# Shaping a minibinder against an acyl-CoA thioesterase

The target is an acyl-CoA thioesterase with the sequence: MYEKDYEIRWVDLDPNGHMRHSAYLDYGAQIRLSALADGGLTMAAMAKHGVGPVLFKESIEYHREIRGGETIRVGTELTGMSSNGKHWRMRHVIKKADGEVAAVIEVQGAWLDLRARRIAPAPAEVQTVVAELPKAEDYQVFDSSRR

The starting design is a 75-residue minibinder: SEEVEFEDFSDEDQQEIVLAMQRLRSQPPIDDLEEVARELYRLLAARMPGREVRVRPVEERVDGITRYTQVISIS

Backbone model:
């Protein structure tokens, strides 16, 4: 699993001093982009390829609250890639400093051709970066035309 | 009623869902799941006149943990 530590910011908190529900998802997005960037798919590289990852489904399990002043460990792993190169799936895991799981996020997304603003297969260079991400034990290649 | 997987939507409908999701994410964050559902509905309905669009938050228990998902229906 690709992981990084984050210190909680005051903007992340609700009036009770706990992390807002939407902030969990924001840390999920951050770890996803960081993992891609460390593999060579930076924001600049995505712009050069004319593509961006976009979500169409998110699910989240809230296990434990996170309070201001905590350091969290956020991890991500690839759970699927479609055979047609258009779709991807990832899991993000947010852990407290003691190693207890605070949240699990499942995401499903696509590649958007930024110029055409259409879902399209990612270029081969982009697919190579994604395919080299750490994979979950339940990783699968899926056929997006099945159902 | 049966839930439709995103991949089962037509390519055109997938496009509309993705564009609506991008618009939602460019707005200030919304913490209330019912409010998220209403705003996503508004964005989708505006893009898809004449289509029946529904968005609802779903809570599902999995091993004592509640999972939250937005479910989209277009007909």
């Amino acid at each position: 699993m690709y992981e990084k530590d984050y210190e909680i910011r005051w903007v992340d908190l609700d009036p009770n001093g706990h992390m807002r529900h939407s902030a969990y998802l924001d840390y999920g997005a951050q770890i996803r982009l960081s993992a891609l960037a460390d593999g060579g798919l930076t924001m600049a590289a995505m712009a050069k390829h004319g593509v961006g990852p976009v979500l169409f489904k998110e699910s989240i399990e809230y296990h434990r609250e996170i309070r201001g002043g905590e350091t969290i460990r956020v991890g991500t792993e690839l759970t699927g890639m479609s055979s047609n190169g258009k779709h991807w799936r990832m899991r993000h895991v947010i852990k407290k400093a003691d190693g207890e799981v605070a949240a699990v996020i499942e995401v499903q997304g696509a590649w958007l051709d930024l110029r055409a603003r259409r879902i399209a297969p990612a270029p081969a260079e982009v697919q190579t970066v994604v395919a080299e991400l750490p994979k979950a034990e339940d990783y699968q290649v899926f056929d997006s035309s099945r159902r | 009623s049966e839930e439709v997987e995103f991949e089962d939507f037509s390519d055109e409908d997938q496009q509309e869902i993705v564009l609506a999701m991008q618009r939602l994410r460019s707005q200030p964050p919304i913490d209330d799941l019912e409010e998220v559902a209403r705003e996503l509905y508004r964005l989708l309905a505006a893009r898809m006149p004449g289509r029946e669009v529904r968005v609802r938050p779903v809570e599902e228990r999995v091993d004592g943990i509640t999972r939250y998902t937005q479910v989209i229906s277009i007909s």

The binder's first helix lies across the target's β-strands, where V18 and M21 meet the hydrophobic target residues V54, F56 and I119. Along this helix, D11 and R25 form salt bridges with target K86 and E58. Two binder loops add contacts, F6 against target F56 and D31 with target S22. The binder's second strand pairs with the target backbone through a hydrogen bond from Y68 to target I60.

All structures here are models, and every effect on binding is computed from them rather than measured. Each round alters the working design, the best so far, and is compared with it.

## 1. D11E, Q15L and V18A

With these three changes to the binder's helix, the design ranks far better and becomes the working design. E11 keeps the salt bridge to target K86 and now also packs against it. L15 trades the glutamine's hydrogen bonds to the backbone of target R117 and I119 for nonpolar contact with L112. The smaller A18 still touches target V54 but no longer reaches I119. The helix may sit more snugly, although no single change can take the credit.

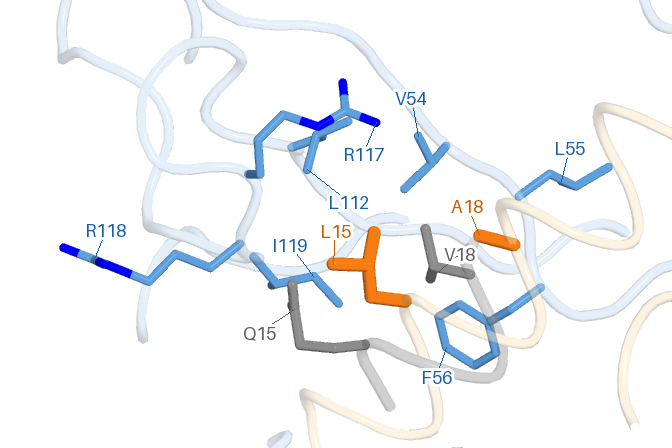
Q15L and V18A near target V54, L112 and I119, with old side chains in gray, new ones in orange and target residues in blue. Throughout, dashed lines are the polar contacts of just the one model drawn; the text goes by what most predictions agree on, which may be fewer bonds.

## 2. E5N and Q70I

This pair ranks far worse. Neither binder position does much at the interface: N5 only grazes target R89, and I70 gives up a faint contact with target E58. Binder R67 and T69 stop packing against target S59, but these small shifts do not explain so large a drop.

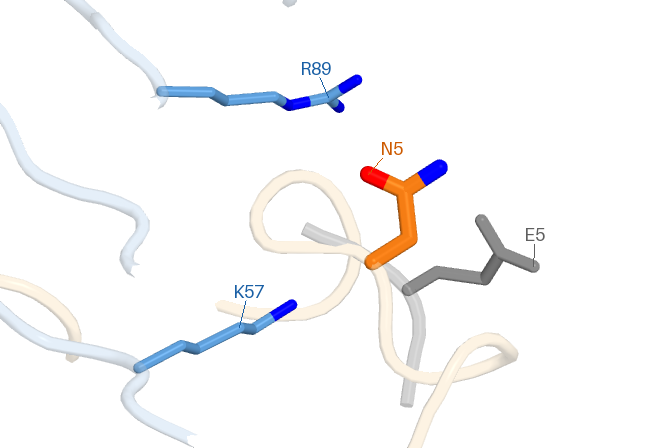
E5N with target K57 and R89.

## 3. R25Y

Tyrosine at binder position 25 reduces predicted binding. It rests against target L55 and hydrogen-bonds to E58, where the arginine made a salt bridge, while binder L15 loses contact with target L112. A neutral hydrogen bond appears to be a poor substitute for the charge pair.

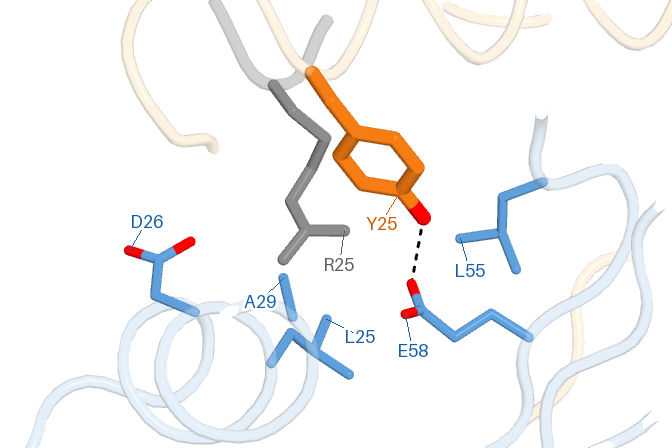
R25Y among target D26, L55 and E58.

## 4. A18F

The calculation strongly disfavors A18F, and the binder can no longer be placed reliably on the target. The alanine lies directly against target V54. A phenyl ring suits the hydrophobic surroundings chemically, but probably needs more room than the helix leaves.

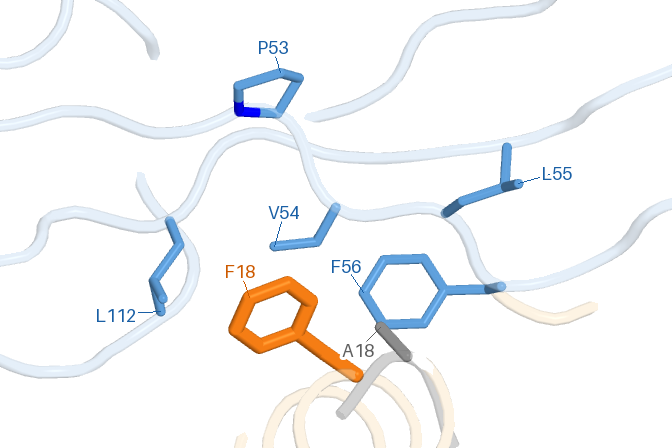
A18F beside target V54, F56 and L112.

## 5. F6L, A18D and R25V

Together these rank far worse, leaving the binding arrangement uncertain. They remove the ring that lay against target F56, H87 and Q108, put a charge where alanine faced target V54, and take away the partner of target E58. Any of the three could contribute.

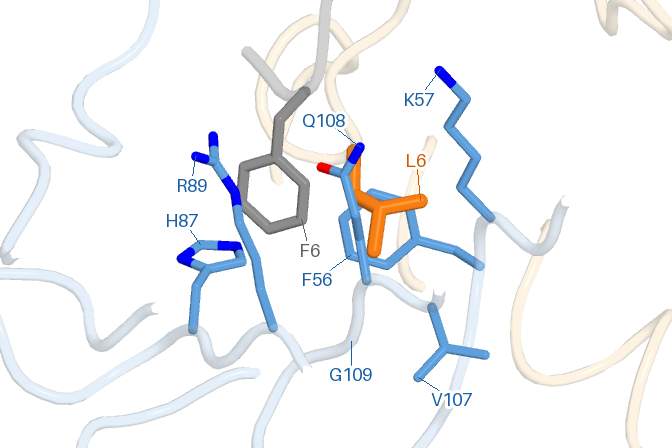
F6L near target F56, H87 and Q108, with the variant laid onto the earlier design's pose.

## 6. R25M

Predicted binding is greatly reduced by R25M, and no dependable model of the complex emerges. Methionine is long and flexible like arginine but cannot form a salt bridge with target E58. As with tyrosine, the missing charge is a likely cause.

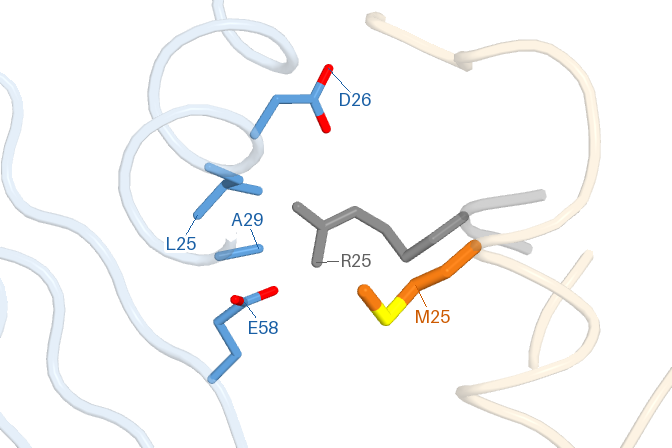
R25M near target D26 and E58.

## 7. E11R

Reversing the charge with E11R makes the design rank far worse. The glutamate paired with target K86, whereas the arginine sits near both K86 and target R118, which are also positive. Attraction has presumably become repulsion.

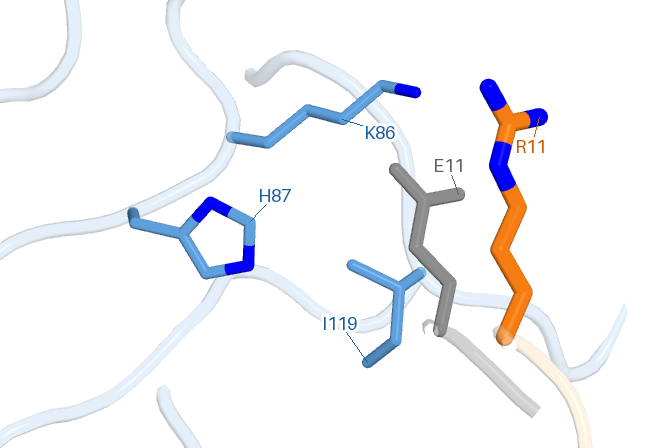
E11R beside target K86, H87 and I119.

## 8. Q14A, M21S and Y68A

These changes are heavily disfavored, and the model offers no trustworthy placement. In the working design, Q14 hydrogen-bonds to target H87 and touches F56 and I119, M21 covers target L55 and F56, and Y68 leans on target Y62. Shortening all three probably strips away too much contact, though their shares cannot be separated.

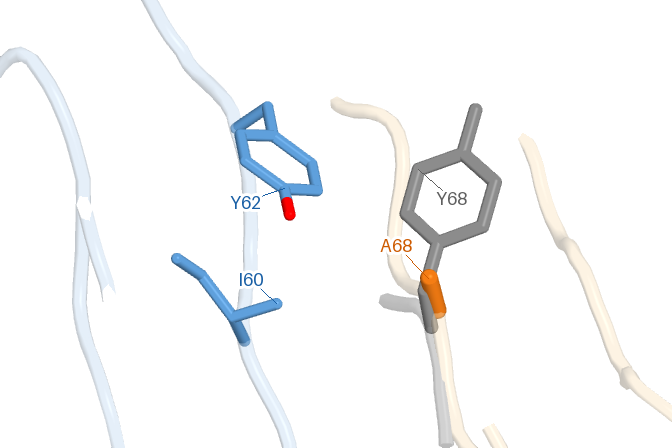
Y68A next to target I60 and Y62.

## 9. D31V and Y68M

The design ranks worse with this pair. Binder D31 had a salt bridge to target R20 and hydrogen bonds to S22 and the backbone of H21, none of which valine keeps. M68 preserves both the backbone bond to target I60 and the contact with Y62. Position 31 is thus the likelier cause, though it is not tested alone.

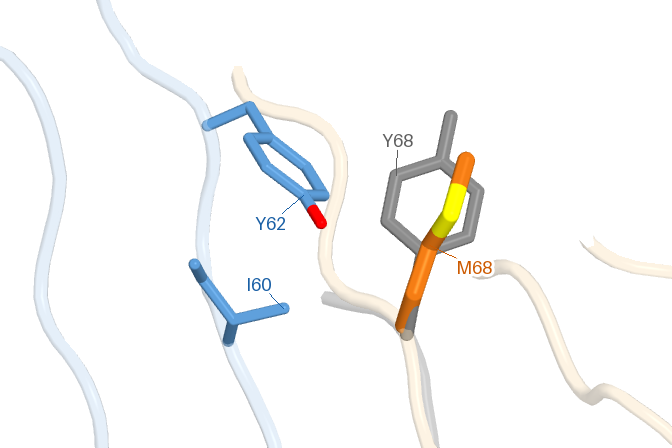
Y68M next to target I60 and Y62.

## 10. F6P and F9L

The calculation favors these two loop changes, and both enter the working design. P6 still meets target F56 and Q108 but gives up the ring's contacts with H87, F142 and S144. L9 loses a marginal contact with target R146. Fewer contacts do not account for a gain; one possibility is that proline stiffens the loop in a useful shape.

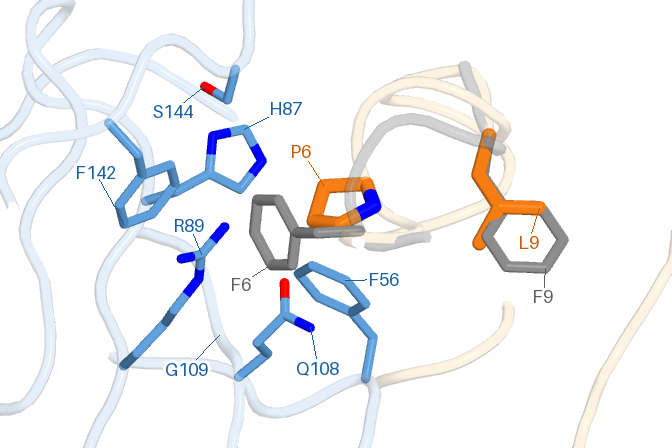
F6P and F9L in the neighborhood of target F56, H87 and Q108.

## 11. E7D and R67G

Predicted binding falls sharply with E7D and R67G. Binder E7 only brushed target S144 and S145, so the shorter aspartate loses little. R67 lay across target S59 and E61 and formed a salt bridge with E61. Glycine removes that side chain and tends to destabilize β-strands, making it the more plausible culprit.

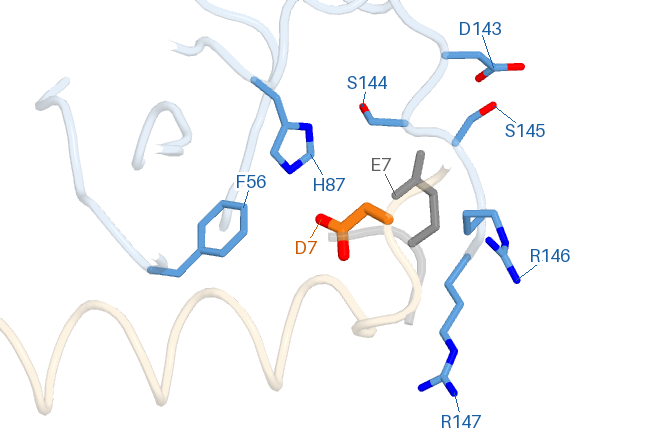
E7D near target S144, S145 and R146.

## 12. D31V and I65L

This combination ranks far worse. V31 touches target R20 but again lacks the aspartate's hydrogen bonds to H21 and S22. L65 keeps contact with target H63 and loses E61. New contacts from binder I30 and L33 do not appear to compensate, and either change may contribute to the loss.

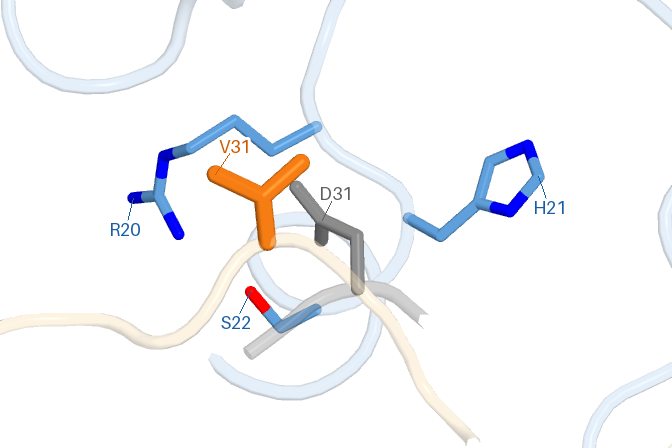
D31V facing target R20, H21 and S22.

## 13. E2M and L15N

The pair is strongly disfavored. Binder position 2 has no lasting contact before or after. N15 touches target R118 and hydrogen-bonds to the backbone of I119, but gives up the leucine's packing against L112 and I119. Binder M21 also slips off target F56. The hydrophobic contact seems to be worth more than the new polar one.

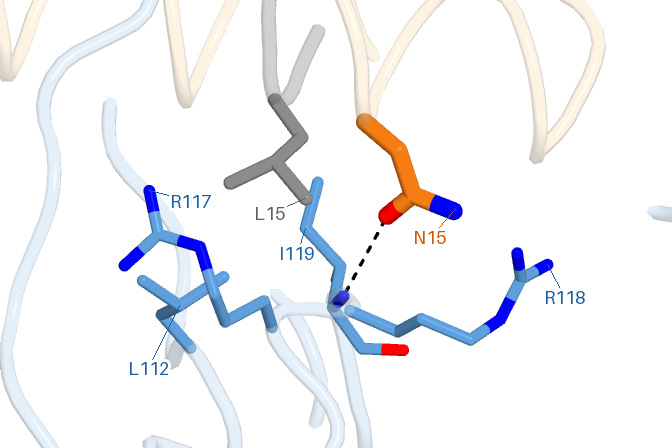
L15N among target L112, R118 and I119.

## 14. P6F, L15N and I30S

These three changes reduce predicted binding. The restored F6 meets target F56 but misses Q108, and binder position 30 remains at the fringe of target S22. N15 again exchanges hydrophobic packing for a hydrogen bond to target I119. That fits the previous round, although undoing the proline may also matter.

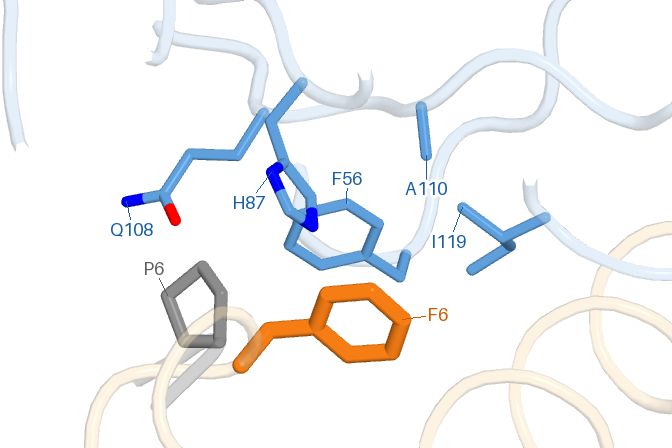
P6F near target F56, H87 and Q108.

## 15. S1N

Predicted binding is essentially unchanged by S1N, which is not kept. Neither serine nor asparagine engages the target from this end of the binder, and the minor contact shifts elsewhere have no evident net effect.

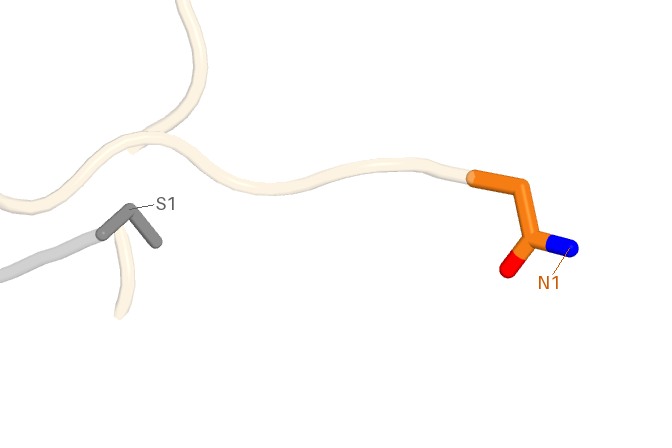
S1N, with the old binder laid onto the new pose and no target residue close enough to draw.

## 16. R25Q

Glutamine at binder position 25 ranks worse. It loses the salt bridge to target E58 and only skims D26 and A29. Although the arginine lies near the like-charged target R32, polarity alone does not seem to replace its positive charge.

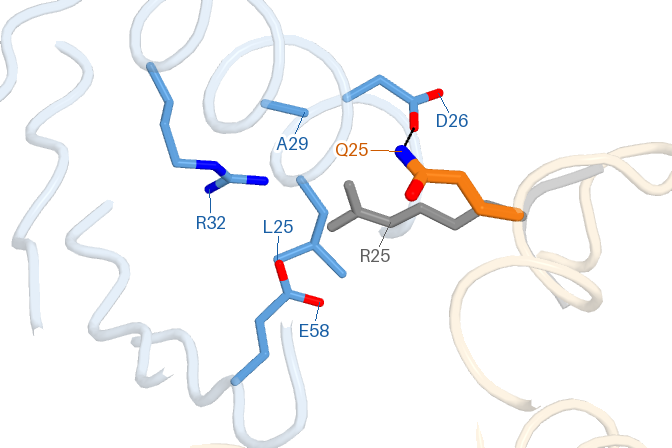
R25Q among target D26, A29, R32 and E58.

## 17. Y68Q

With Y68Q the design ranks far better, and the change joins the working design. Like tyrosine, glutamine keeps the backbone bond to target I60 and packs against Y62. Binder T66 and T69 gain hydrogen bonds to the backbone of target Y62 and E58, suggesting closer strand pairing. Each bond has also appeared in variants that did not improve, however, so the contacts do not fully explain the gain.

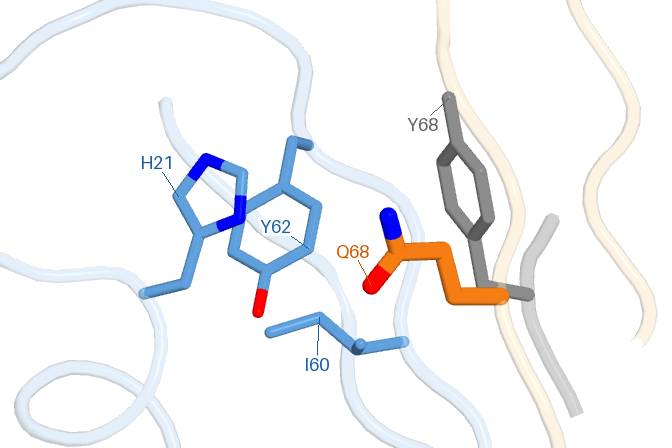
Y68Q with target H21, I60 and Y62.

## 18. L9K

The ranking stays about level with L9K, and the working design retains leucine. Neither side chain makes a persistent contact with the target, which may be why this binder loop position tolerates a charge.

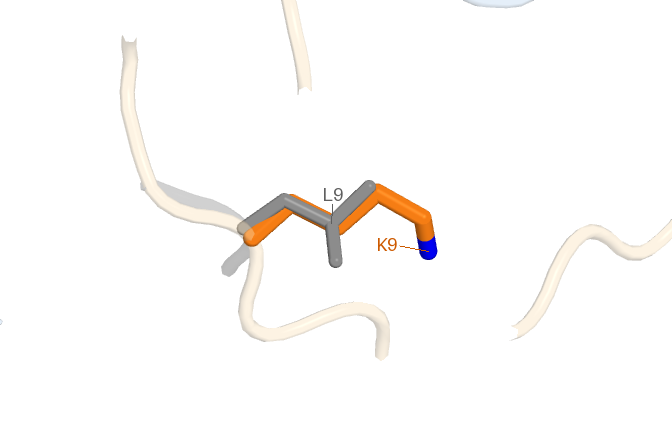
L9K, with no target residue close enough to draw.

## 19. P6M, L15N and R25F

The calculation strongly disfavors this set. M6 keeps target F56 but loses K57, and N15 once more gives up packing on target L112 and I119. F25 rests on target L55 in place of the arginine's salt bridges to D26 and E58. The losses at 15 and 25 echo earlier rounds, but their individual costs are unresolved.

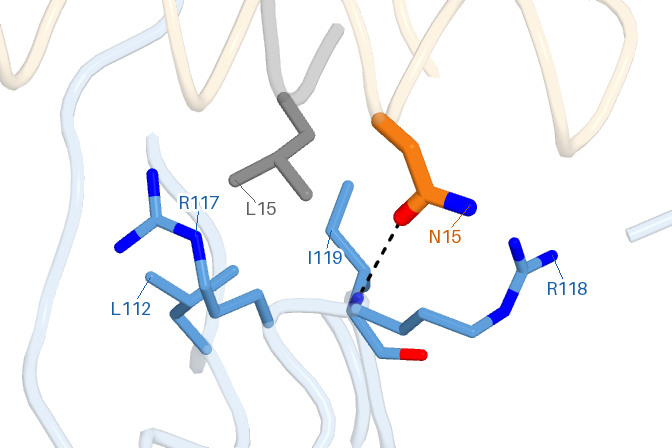
L15N among target L112, R118 and I119.

## What the predictions favor

The best design comes from round 17 and carries F6P, F9L, D11E, Q15L, V18A and Y68Q. It ranks far better than the start, and its interface is modelled with confidence.

Its sequence is: SEEVEPEDLSEEDQLEIALAMQRLRSQPPIDDLEEVARELYRLLAARMPGREVRVRPVEERVDGITRQTQVISIS

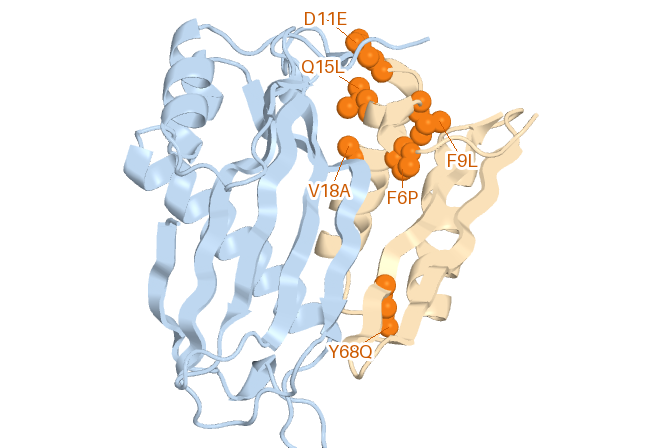
The final complex, with the target in pale blue, the binder in pale orange and side chains that differ from the start as orange spheres.

The predictions favor a helix fitted closely to the target's hydrophobic patch of V54, L55, F56, L112 and I119. Binder position 18 is best kept small and nonpolar, avoiding a bulky ring. Leucine at 15 is preferred to asparagine, and Q14 and M21 appear worth retaining, although all three were changed only in combinations.

Complementary charges flank this patch. Binder position 11 calls for an acidic side chain facing target K86, and position 25 for arginine facing target D26 and E58. Charge reversal at 11 and neutral replacements at 25 are disfavored even as single changes.

Along the target strand from E58 to H63, the calculation favors backbone pairing, with glutamine rather than tyrosine at binder position 68. Grouped changes also support keeping binder R67 opposite target E61, D31 beside target R20 and S22, and proline at 6 against target F56. Binder positions 1 and 9 tolerate the single changes tried, while the predicted interface depends on close helical packing, matched charges and the paired strand.